Varying a nanobody against a VapC toxin

The target is a VapC family toxin from a type II toxin-antitoxin system of Thermoprotei.

Target sequence: MKVIDASVLAAFIRKEPGWERLVVFVKLCTTIDLAVKEVLNTIWRDYSVRKTISIDQAVRLREILLSMIGINVLIEPEGKYISKGFEIALKTGTTVYDALYIALAAEKNLPLITLDEKQAKASEDVGVKAIIPSV

Starting nanobody, numbered sequentially rather than by an antibody scheme: DVQLVESGGGLVQPGGSLRLSCAASESIFISDIMAWYRQGPGEQRELVAVIFTGGIALYADSVKGRFTISRDNAKNMVYLLMSNLRPEDTAVYYCNRNGEGPWGQGTQVTVSS

All structures and binding effects described here come from computation, not experiment.

The first variant combines V50R and N98L. The binder's V50, in CDR2, grazes the target's F12 and V23, while N98, in CDR3, rests against target K27. The pair comes out behind the starting design in the prediction. No reliable binding pose emerges, though a long, charged arginine may be a poor fit beside those nonpolar residues.

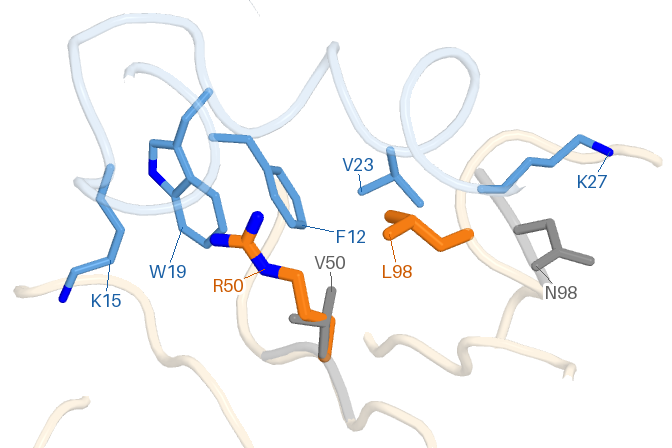
V50R and N98L laid onto the starting pose, with old side chains gray, new ones orange, and target F12, K15, W19, V23 and K27 blue. These views use one predicted model apiece and draw its polar contacts as dashes; some don't hold up in repeat predictions, and the text doesn't count them.

I33V shortens a CDR1 side chain that nestles among the target's V23, V26, K27 and N72. This variant is expected to be a weaker binder than the start. Its placement is uncertain, but the missing methyl group plausibly helps fill that patch.

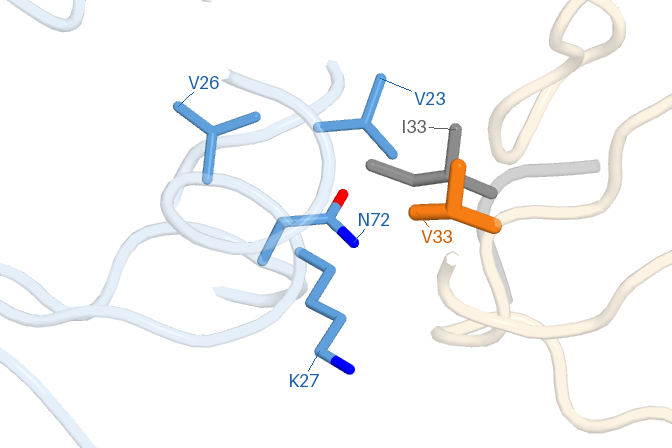
I33V beside target V23, V26, K27 and N72.

Next come S31T and F52L. In CDR1, S31 makes a backbone hydrogen bond to target N72; in CDR2, F52 lies against target F12, I64 and M68. The variant comes out ahead in the prediction and becomes the current lead. T31 keeps the bond and adds contact with target I71, L52 retains only M68, and the binder's framework Y37 gains a hydrogen bond to the backbone of target E20. Threonine's extra methyl may outweigh the lost ring, but neither change is tested alone.

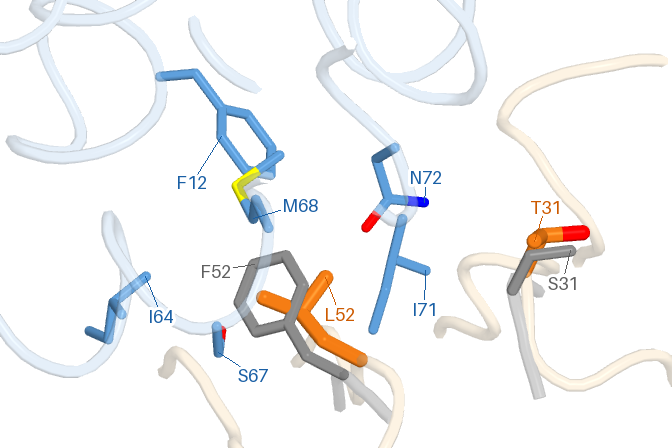
S31T and F52L with target F12, I64, M68, I71 and N72.

Y59P replaces a CDR2 tyrosine that has a backbone hydrogen bond to target K15. It comes out about level in the prediction, so the current lead stays. Proline keeps the bond, which suggests the tyrosine ring is not essential. The hydrogen bond from binder Y37 to target E20 disappears without evident cost.

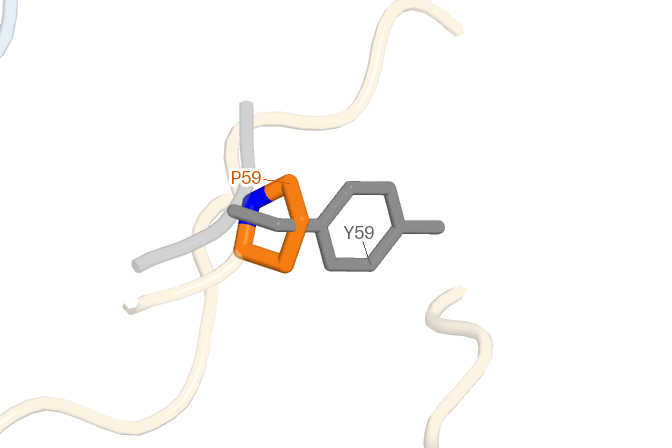
Y59P, with no target residue near enough to draw.

I33T and L58F alter two nonpolar contacts: I33 with target V23, V26, K27 and N72, and CDR2's L58 with target F12, W19 and I64. The result is expected to be a far weaker binder than the current lead, and it has no dependable pose. Threonine may be too small and polar, or phenylalanine too bulky.

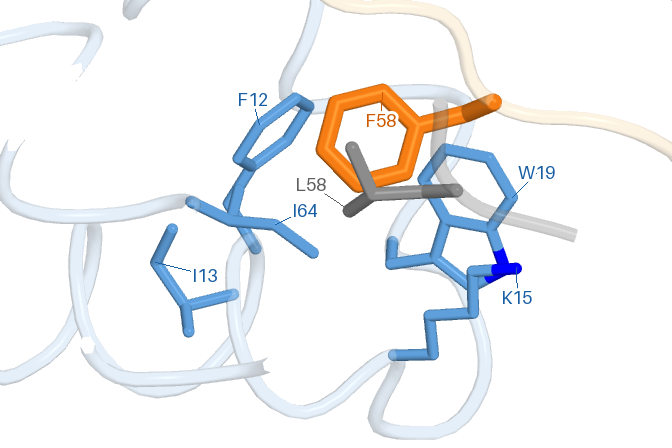
L58F among target F12, I13, K15, W19 and I64.

Another variant pairs A57V with N98D. A57, in CDR2, has a backbone hydrogen bond to target R60, and N98 leans on target K27. In the prediction it falls far behind. Aspartate near lysine might seem attractive, but without a trustworthy pose the cause of the drop stays open.

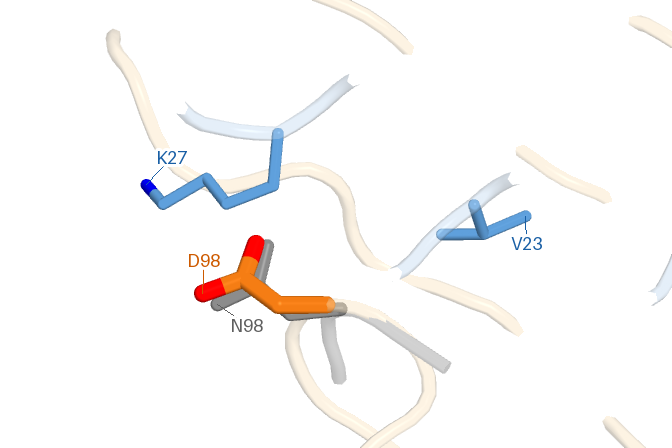
N98D near target V23 and K27.

I56L moves the branch point of a CDR2 side chain touching the target's I64 and S67. It comes out far ahead in the prediction and is carried forward. L56 touches just I64. Elsewhere, binder Y37 settles against target E20, binder N98 gains a backbone-to-backbone hydrogen bond with target V24, and binder V50 leaves target W19. Leucine's shape may let the whole nanobody sit better against the target's helices.

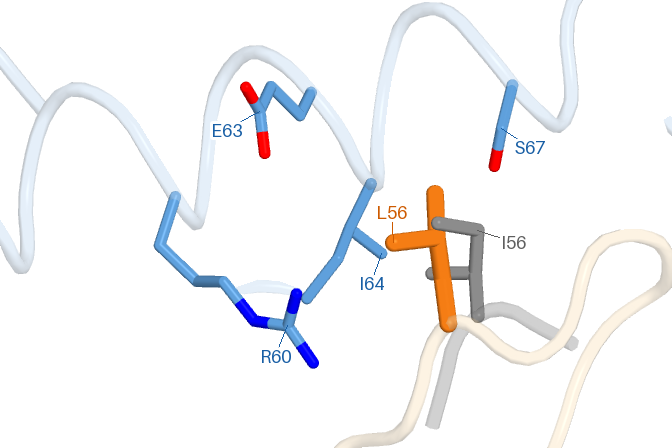
I56L beside target R60, E63, I64 and S67.

N98I replaces the asparagine that now bonds to target V24 and rests on K27. A much weaker binder is expected. I98 contacts target V23 and V24 and makes a backbone hydrogen bond to K27, and binder L56 reaches target E63. However, binder I33 loses target V26, and Y37 loses its hold on target E20. The branched side chain may gain local contact by displacing its neighbors.

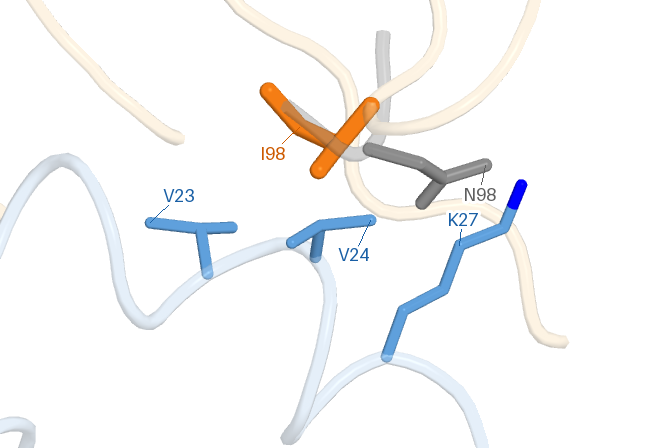
N98I with target V23, V24 and K27.

L58D and Y59W change adjacent residues, the leucine against target F12, W19 and I64 and the tyrosine bonded to target K15. This variant lands far behind the current lead in the prediction. It cannot be placed with confidence, but burying a charge in that greasy patch is a likely penalty.

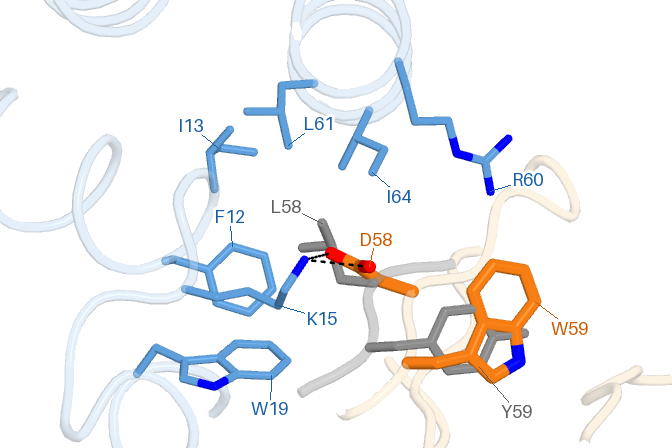
L58D and Y59W near target F12, K15, W19, R60 and I64.

A57Y puts a large ring where alanine now only brushes the target's R60 and I64. The variant is expected to be a weaker binder. Y57 lies against R60 and makes a backbone hydrogen bond to it, so the contacts do not explain the loss.

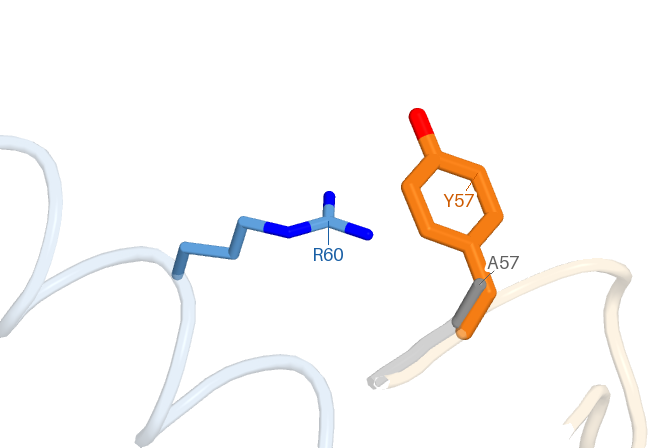
A57Y beside target R60.

L56V and Y59V place valines at the contact with target I64 and the backbone bond to target K15. Together they come out behind in the prediction. Both local interactions survive and binder L58 picks up target I13, but the contacts with target E20 and V24 that arrived with I56L vanish. Valine branches near the backbone, like isoleucine, and may undo the fit that leucine allows.

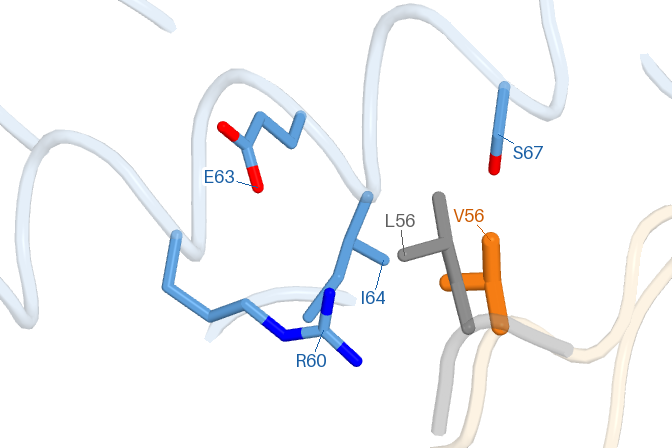
L56V with target R60, E63, I64 and S67.

L52F and T53G come next, in CDR2, where L52 touches target M68 and T53 touches target I71. This variant is expected to be a stronger binder, and it becomes the current lead. F52 again spans target F12, I64 and M68, while G53 has no lasting contact. Binder L56 gains target E63, and N98 loses its bond to target V24. The ring probably fills the nonpolar patch more fully, and glycine may help the loop adjust, but their contributions cannot be separated.

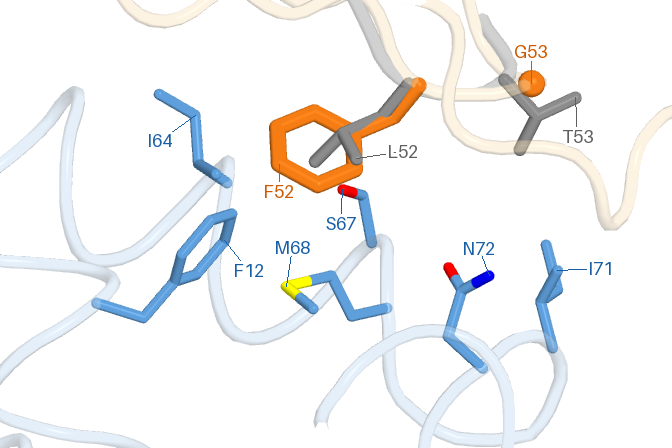
L52F and T53G with target F12, I64, M68 and I71.

Y59K and G99A change the residue bonded to target K15 and a CDR3 glycine that skims target V23 and V24. The prediction puts the pair behind the current lead. K59 keeps the backbone bond, A99 presses on both valines, and binder I30 reaches target I71. Meanwhile, binder E100 loses target V24 and Y37 loses its bond to target E20. Repulsion between the lysines or crowding in CDR3 could be responsible.

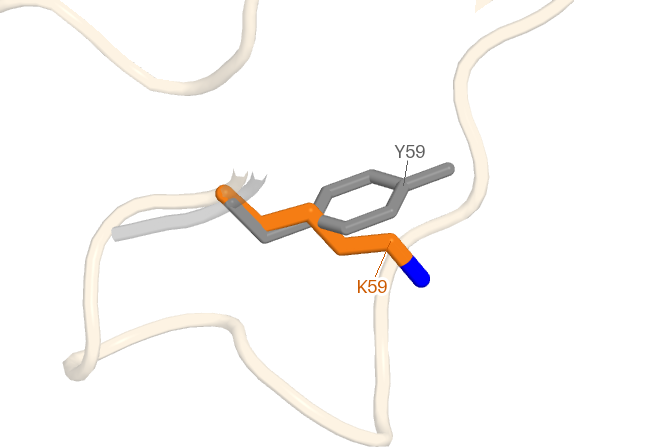
Y59K, with no target residue close enough to show.

I33L and F52W reshape the isoleucine against target V23, V26, K27 and N72 and enlarge the ring against target F12, I64 and M68. A weaker binder is expected. W52 keeps the same partners, but L33 loses V26 and N72, and binder L58 loses target F12. Leucine may match its patch less well, or tryptophan may nudge L58 aside.

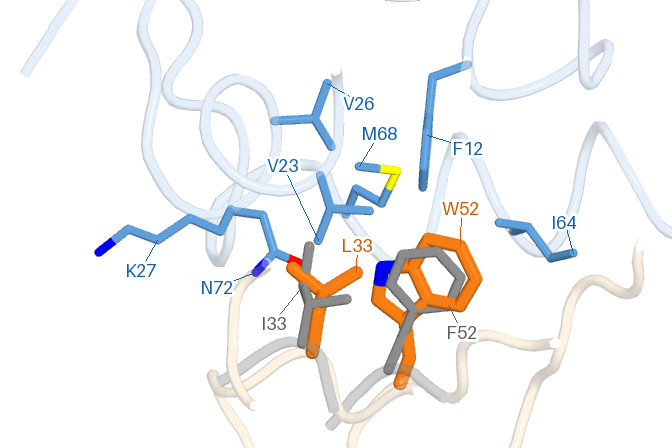
I33L and F52W among target F12, V23, V26, K27, I64, M68 and N72.

F52Q swaps that same ring for a polar side chain, while E100D shortens a CDR3 glutamate that touches target V24 and forms a salt bridge with K27. The variant comes out far behind in the prediction. Q52 hydrogen bonds to target S67 but gives up the nonpolar contacts, D100 loses the salt bridge, and binder Y37 loses its bond to target E20. The new hydrogen bond seems a poor trade.

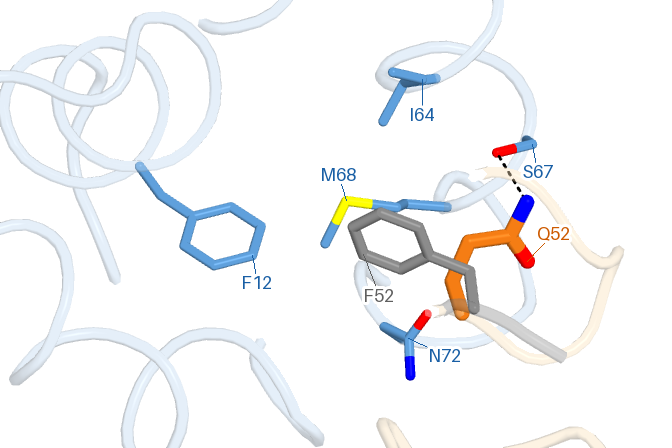
F52Q near target F12, I64, S67 and M68.

E100D appears again with L56A, changing the glutamate paired with target K27 and the leucine against target E63 and I64. This combination is expected to be a weaker binder. A56 retains only I64, and D100 scarcely reaches K27. Both side chains may simply be too short.

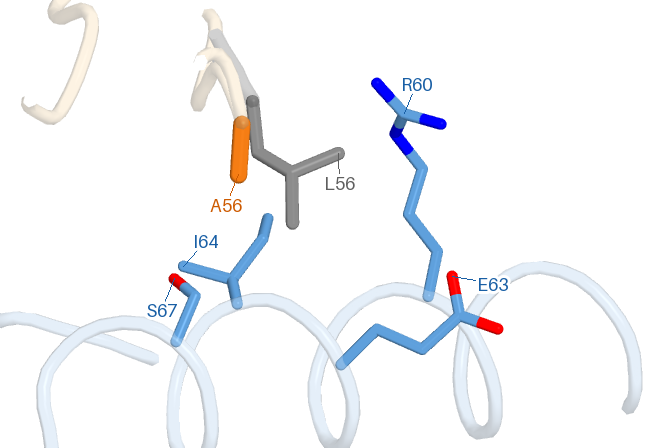
L56A beside target R60, E63, I64 and S67.

A57D and E100W add an acid where alanine grazes target R60 and I64, and replace the acid that meets target V24 and K27. In the prediction, the variant comes out far behind. D57 forms a salt bridge with R60, while W100 keeps only V24. Target K27 instead bonds with binder T31 and D32, and binder L58 trades target F12 for K15. The new salt bridges apparently fail to make up for the disturbed interface.

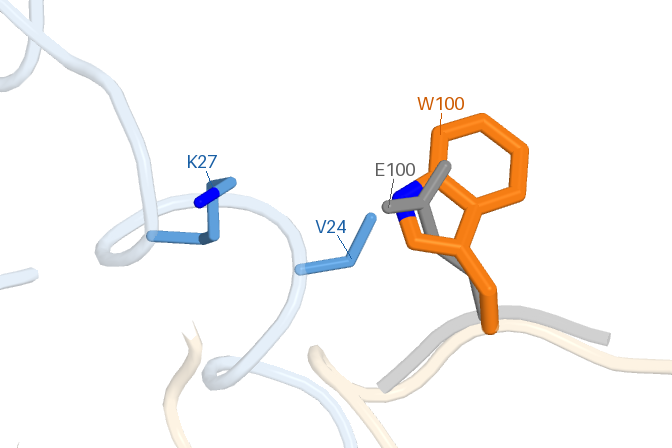
E100W with target V24 and K27.

The best design overall is the lead produced by L52F and T53G. With F52 restored, it differs from the start by S31T, T53G and I56L. It is expected to be a far stronger binder than the starting nanobody, and its interface is predicted with confidence.

Final sequence: DVQLVESGGGLVQPGGSLRLSCAASESIFITDIMAWYRQGPGEQRELVAVIFGGGLALYADSVKGRFTISRDNAKNMVYLLMSNLRPEDTAVYYCNRNGEGPWGQGTQVTVSS

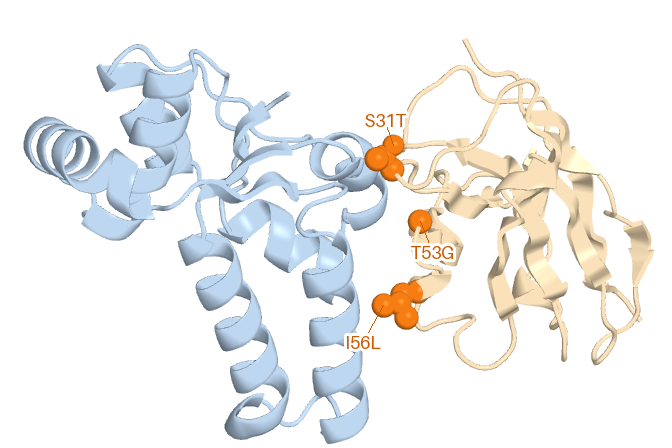
The final complex, with the target pale blue, the binder pale orange, and side chains that differ from the start as orange spheres.

Against this target, the predictions favor a closely fitted nonpolar core: binder I33 against target V23, V26, K27 and N72, F52 against target F12, I64 and M68, and L58 against target F12, W19 and I64. Leucine at binder position 56, beside target I64, is the one large gain traceable to a single change. Leucine also appears workable at 52, though the best design pairs phenylalanine there with glycine at 53.

Around that core, the favored design has T31 by target I71 and N72, a small alanine at 57, a backbone bond from 59 to target K15, asparagine at 98, and a glutamate at 100 long enough to pair with target K27. The framework contributes too, with Y37 on target E20, L47 on target W19 and E20, and D61 paired with target K15.

The predictions argue against polar or charged residues in the core, shorter side chains at 33, 56 or 100, and replacing A57 or N98, although much of that evidence comes from paired changes. They favor preserving the fit of the whole interface over adding a contact at one spot.